Side-chain substitutions in a nanobody against RNA pyrophosphohydrolase

The target was RNA pyrophosphohydrolase from Bacillota: MISQAIILQNNQILMVKQYVQRGDIVWNFPGGGIEENESPEEACIREVKEETGYDVEIMRLAFRNSNKFTYEARIISGELTIDLNSEVNKDIIDVSWVRIDDKEMFDHYTAPLLNMVLENSVSI

The starting nanobody, numbered sequentially along its chain, was: QLQLVESGGGLVQAGGSLRLSCTASGSVSLAGWFRQGPGKEREFVAYISWKIGSTYYADSVKGRFTISRDNAKNTLYLQMNSLKSEDTAVYYCAAVSPPDPGVEVWGKGTRVTVSS

Computed backbone of the complex, before any changes:
């Protein structure tokens, strides 16, 4: 089970550049595996802190399937800090704020989730 | 609660066309198609965001398949053109209900067989 965060601020999304299971390199939402005795929300907060240095609070559960929880989250404190020498970040290459209109930065795994979140912010 | 019903599958010759439909019983925020060929893992085909209509395609179908939706009929479509034998699969409709929470729901699938 994976828990990840969509963090929208100033028309930008916080993204991590990382190695994935197939050996490809992708830009993805911050997140990772849910540990034993950890809630999906706790995992999301922990992973964002580990990968980006930010402390976040969960706003809502935006997407769920059998393998993944995707939360909308907001930054409450901290600053962007990338510890590439940490074992918990061994697959992390970079962390960056990405403009939502920079279409090249989103792929068929991330763009649908982002657009769903943007559309739901104006739903009734 | 949210239920998805696919239709439009069948037998078609290579080079031919087929249109799949998927009717949703309630509101959706994101909808799409997946497929599972013989002996293969289920794979992504296309998604559409429901409100704005932004589309996303797997590389293997770009230029040949077109996803669309009809908000009035609450129906998702997949227009499949220039069909190849490797497009033979069971095609599944999938959709995400509106938050809170956005839950992914699947149809039972419709079979497409492309004969050479």
């Amino acid at each position: 089970m994976i828990s990840q965060a969509i963090i929208l601020q100033n028309n930008q999304i916080l993204m991590v550049k990382q190695y994935v299971q197939r050996g490809d390199i992708v830009w993805n939402f911050p997140g990772g595996g849910i540990e034993e005795n950890e809630s999906p929300e706790e995992a999301c907060i922990r992973e964002v802190k580990e990968e980006t240095g930010y402390d976040v609070e969960i706003m809502r559960l935006a997407f769920r399937n059998s393998n993944k929880f995707t939360y909308e989250a907001r930054i409450i404190s901290g600053e962007l800090t990338i510890d590439l020498n940490s074992e918990v970040n061994k697959d992390i290459i970079d962390v960056s704020w990405v403009r939502i209109d920079d279409k090249e930065m989103f792929d068929h795994y991330t763009a649908p989730l982002l657009n769903m979140v943007l559309e739901n912010s104006v739903s009734i | 609660q949210l239920q998805l019903v696919e239709s439009g599958g069948g037998l078609v010759q290579a080079g031919g066309s087929l249109r799949l439909s998927c009717t949703a019983s309630g509101s959706v925020s994101l909808a799409g198609w997946f497929r599972q060929g013989p002996g293969k893992e289920r794979e992504f085909v296309a998604y559409i965001s429901w409100k704005i209509g932004s589309t996303y395609y797997a590389d293997s179908v770009k230029g040949r398949f077109t996803i669309s939706r009809d908000n009035a009929k609450n129906t998702l479509y997949l227009q499949m053109n220039s069909l190849k034998s490797e497009d033979t699969a069971v095609y599944y409709c999938a959709a995400v209900s509106p938050p809170d929470p956005g839950v992914e729901v699947w149809g039972k699938g419709t079979r497409v067989t492309v004969s050479s």

No binder here was made or tested; structures and binding effects alike are computed predictions.

Trial 1. S29T and Y56S changed the binder's CDR1 loop and the flank of CDR2 in the starting design, which served as the first template (the best design so far). That design had no reliable placement on the target, so its contacts were unknown. Given this pair, the binder was predicted to bind worse. It remained unplaced, and the effect of the added methyl group could not be separated from that of the lost ring.

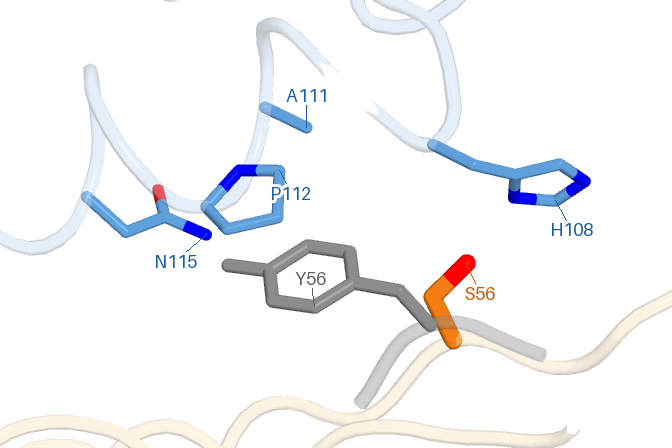
Y56S is shown with the old side chain in gray, the new one in orange, and target His108, Ala111, Pro112 and Asn115 in blue. The close-ups each come from a single predicted structure, whose polar contacts are dashed; the description keeps to bonds found in a majority of the models.

Trial 2. S29P put proline in place of the same CDR1 serine, whose partners were undefined. With this substitution, the modelled complex seemed more loosely bound. No dependable contacts emerged, but proline restricts the backbone and removes an amide hydrogen, which may have disturbed the loop.

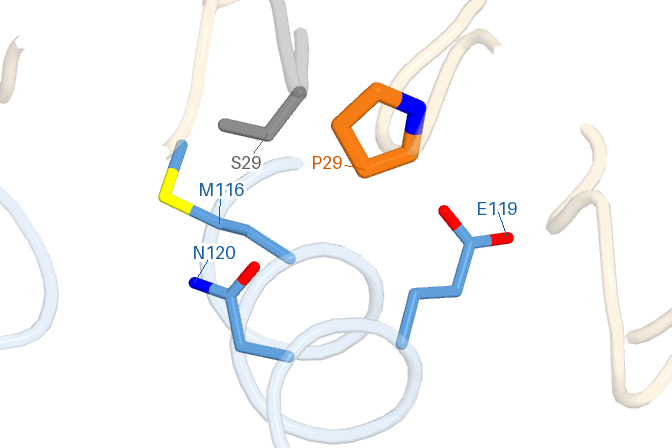
S29P is shown with target Met116, Glu119 and Asn120.

Trial 3. G53D added an acidic side chain at a CDR2 glycine with no established contacts. The target was predicted to find this variant a looser partner. Its placement was uncertain too; one possibility is that the turn needed the conformational freedom of glycine.

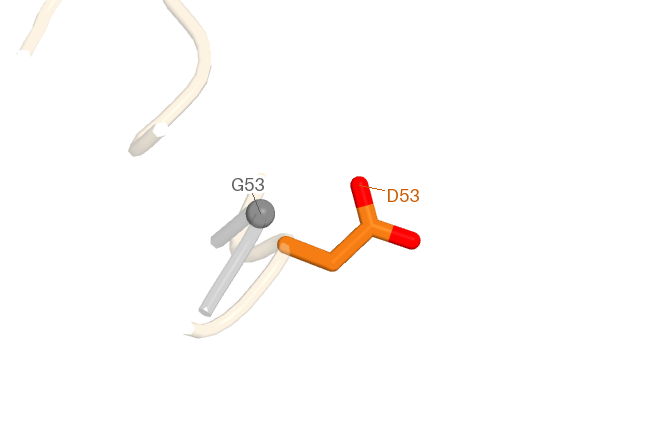
G53D is shown with no target residue close enough to be drawn.

Trial 4. E104D shortened a CDR3 glutamate, also without assigned partners, by one methylene group. The variant was expected to fall short of the template in binding. No contacts could be assigned to the aspartate either, but since the charge was conserved, reach or backbone preference may have mattered.

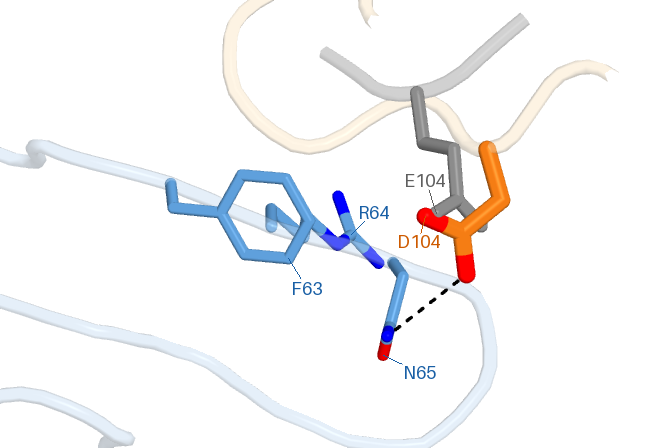
E104D is shown with target Phe63, Arg64 and Asn65.

Trial 5. Y47N and S49E exchanged a ring for an amide and a hydroxyl for an acid near the start of CDR2, where contacts were unresolved. The predicted complex stayed about as strong as before, and the template was kept. Since neither design docked convincingly, the tie said little about what these positions tolerate.

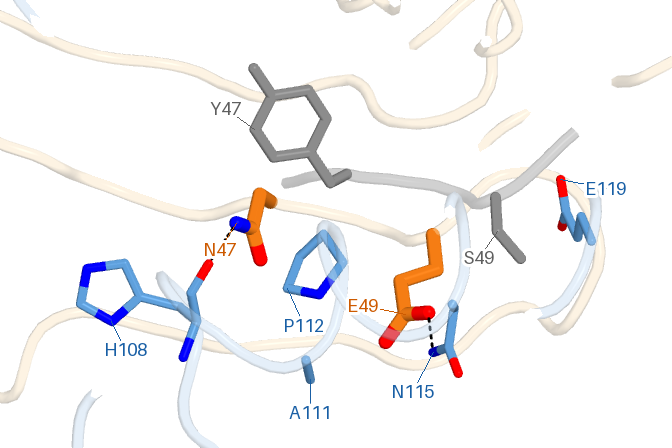
Y47N and S49E are shown with target His108, Ala111, Pro112, Asn115 and Glu119.

Trial 6. L30V trimmed a CDR1 leucine, and G102W put a large indole on a CDR3 glycine; neither original residue had known partners. With both substitutions, the binder was predicted to bind worse. No clear binding mode emerged to show whether the shorter side chain, the added bulk or both were responsible.

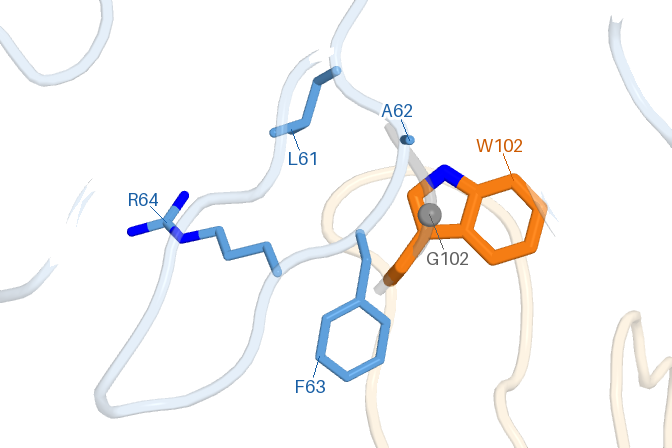
G102W is shown with target Leu61, Ala62, Phe63 and Arg64.

Trial 7. S49D and I52S made CDR2 more polar at two positions whose contacts were undetermined. The computed complex appeared more loosely bound. The new charge or the loss of nonpolar surface could have been costly, but the variant's placement was too uncertain to tell.

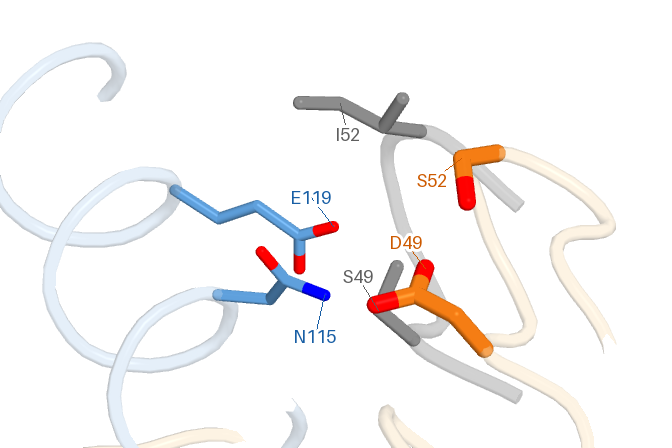
S49D and I52S are shown with target Asn115 and Glu119.

Trial 8. V103L lengthened a CDR3 valine that had no defined contacts. The target was predicted to find this binder a far tighter partner, and it became the template. The nanobody now took a definite position against the target's strand at Arg60 to Asn65 and its helix at Ala111 to Asn120. Binder Leu103 itself only grazed target Arg64, so direct contact did not explain the gain. Leucine, which branches farther from the backbone than valine, may have let CDR3 adopt a shape suited to the strand.

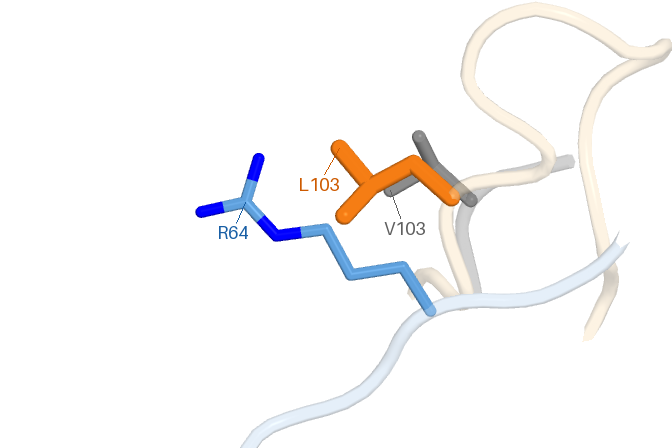
V103L is shown with target Arg64.

Trial 9. L30F enlarged a leucine that rested on target Pro112 and Met116, while P101L replaced a proline that brushed target Leu61, Phe63 and Arg64. The variant was expected to fall far short of the template in binding. It no longer had a reliable placement. Phenylalanine may have crowded the helix, or the loss of proline may have loosened CDR3.

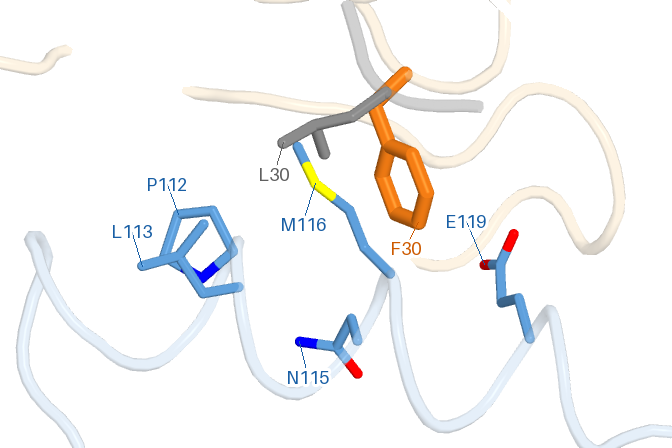
L30F is shown with target Pro112, Leu113, Asn115, Met116 and Glu119.

Trial 10. Y47F removed the hydroxyl from a tyrosine lying against target Pro112. D100S shortened an aspartate that touched target Arg60 and Leu61 and hydrogen-bonded to the latter's backbone. Owing to this pair, the predicted complex weakened greatly. Binder Phe47 reached target Ala111, Pro112 and Asn115, and binder Ser100 kept the hydrogen bond but lost the packing. Elsewhere, binder Ser29 and Leu30 left target Met116, and binder Pro99 left target Arg60. New contacts, including a backbone hydrogen bond between binder Gly102 and target Ala62, apparently did not compensate. Losing an acid beside the arginine was a plausible cost, though neither substitution was tried alone.

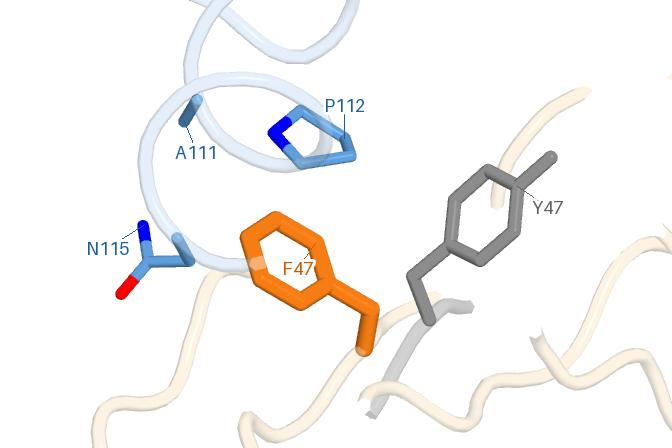
Y47F is shown with target Ala111, Pro112 and Asn115.

Trial 11. Y56D replaced a tyrosine that covered target Asp107, His108 and Ala111 and hydrogen-bonded to the histidine's backbone. P99L replaced a proline touching target Arg60, Ala62 and Asn120. Given both, the binder was predicted to bind far worse. Its position became uncertain, perhaps because the new carboxylate was repelled by target Asp107, or because CDR3 lost a stiffening proline.

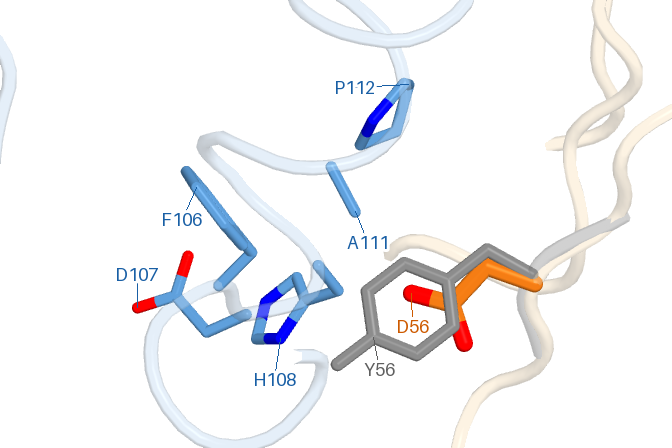
Y56D, laid onto the template's pose, is shown with target Phe106, Asp107, His108, Ala111 and Pro112.

Trial 12. L103S put a small polar residue in place of the leucine that grazed target Arg64. The modelled complex seemed far more loosely bound. No definite docking remained, and so light a contact could hardly account for the loss. The leucine more likely mattered by supporting the binder's own loop.

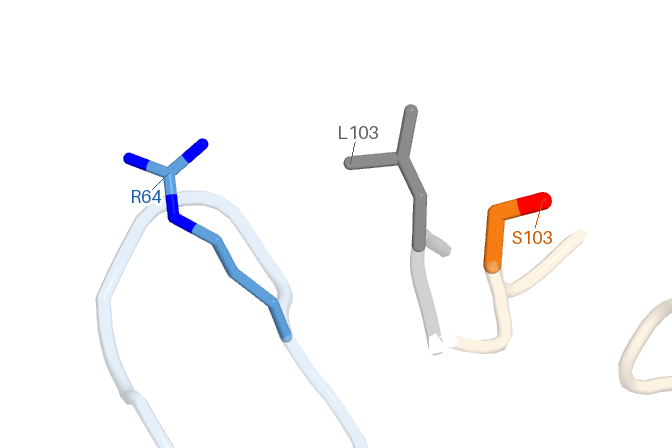
L103S is shown with target Arg64.

Trial 13. L103Q exchanged the same leucine, at the edge of target Arg64, for a polar residue of similar size. The target was predicted to find this variant a far looser partner. It could not be placed with confidence. Since valine, serine and glutamine all ranked well below leucine, the position seemed to need both its nonpolar character and its shape.

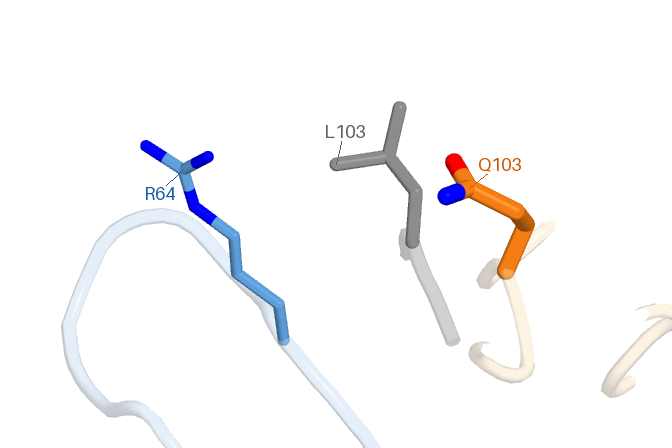
L103Q is shown with target Arg64.

Trial 14. L30P replaced the CDR1 leucine that lay on target Pro112 and Met116. The variant was expected to bind far less well than the template. It lacked a settled position, probably because proline could not cover this nonpolar patch of the helix or because it distorted the loop.

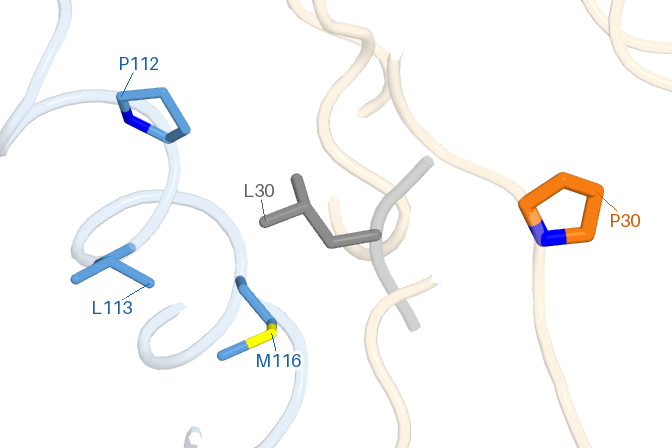
L30P, laid onto the template's pose, is shown with target Pro112, Leu113 and Met116.

Trial 15. K51L removed the charge from a CDR2 lysine that touched target Glu119 and Ile124 and hydrogen-bonded to that glutamate through its own backbone. With this substitution, the computed complex weakened sharply. No trustworthy contacts remained. Leucine could in principle have made the same backbone bond, so the lost attraction between lysine and glutamate was a likely cause.

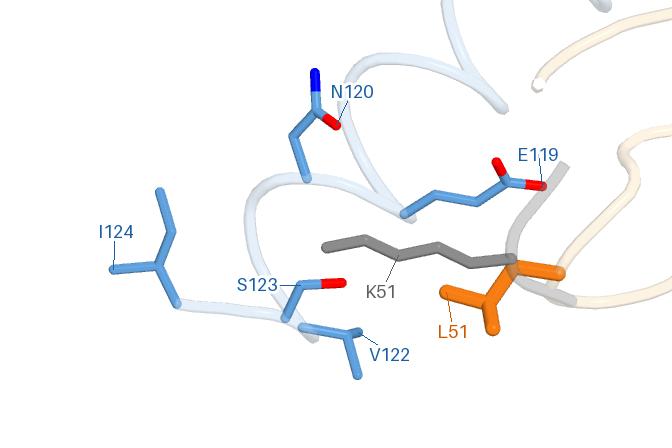
K51L is shown with target Glu119, Asn120, Val122, Ser123 and Ile124.

Trial 16. S29T added a methyl group to a serine resting on target Met116. Y56I replaced the tyrosine that contacted target Asp107, His108 and Ala111. Given this pair, the binder was predicted to bind far better, and it became the template. Binder Thr29 stayed on target Met116. Binder Ile56 gave up target Asp107 and the hydrogen bond to the His108 backbone, but packed against target His108, Ala111 and Pro112. A compact nonpolar side chain may have fitted the start of the helix better, which would agree with the poorer results for variants carrying serine or aspartate there. S29T had also appeared in trial 1, but with another partner and template, so neither substitution could be credited alone.

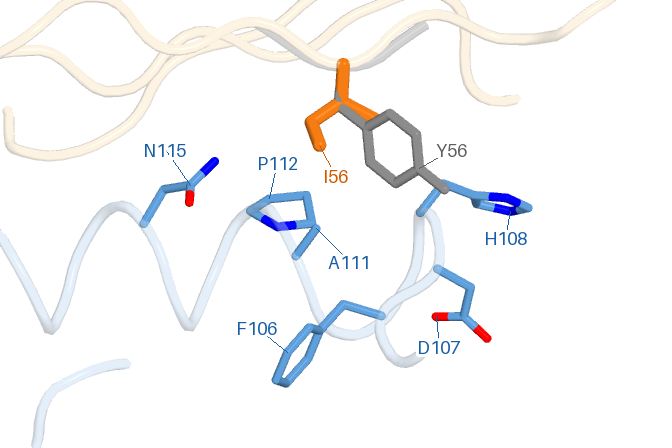
Y56I is shown with target Phe106, Asp107, His108, Ala111, Pro112 and Asn115.

The best design overall carried S29T, Y56I and V103L and ranked far above the start in predicted binding, with an interface modelled at moderate confidence. Its sequence was: QLQLVESGGGLVQAGGSLRLSCTASGSVTLAGWFRQGPGKEREFVAYISWKIGSTIYADSVKGRFTISRDNAKNTLYLQMNSLKSEDTAVYYCAAVSPPDPGLEVWGKGTRVTVSS

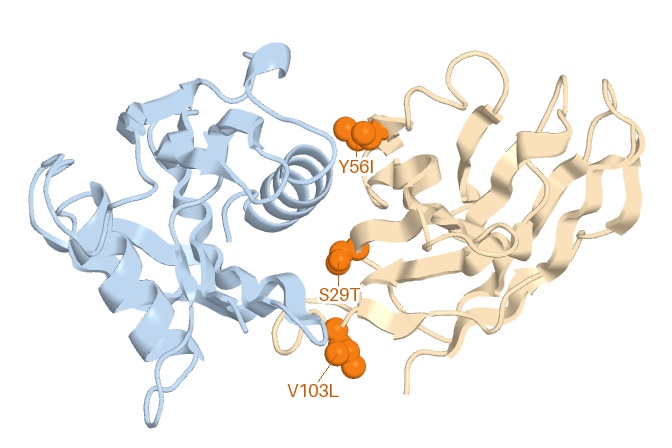
The whole final complex is shown with the target in pale blue, the binder in pale orange, and side chains that differ from the start as orange spheres.

The predictions favored a binder that covered the target's helix with mostly nonpolar side chains. Binder Thr29, Leu30 and Val96 met target Met116, binder Leu30, Tyr47 and Ile56 met target Pro112, and binder Phe44 and Ile56 met target His108. Farther along the helix, target Glu119 took hydrogen bonds from binder Ser49 and the backbone of binder Lys51 and Ile52, and a positive side chain at position 51 appeared to suit it.

Along the target's strand, the models favored backbone pairing, with binder Asp100 bonded to target Leu61 and binder Gly102 and Glu104 bonded to target Arg64. Binder Glu104 also hydrogen-bonded to target Asn65, and leucine was strongly preferred at binder position 103 despite having little direct contact.

Within the binder, the predictions argued against polar residues at 103, proline at 29 or 30, leucine at 51, and aspartate at 53 or 104. Less certainly, because the substitutions came in pairs, they also discouraged resizing Leu30, placing small polar residues at 56, and altering the CDR3 stretch from Pro99 to Gly102.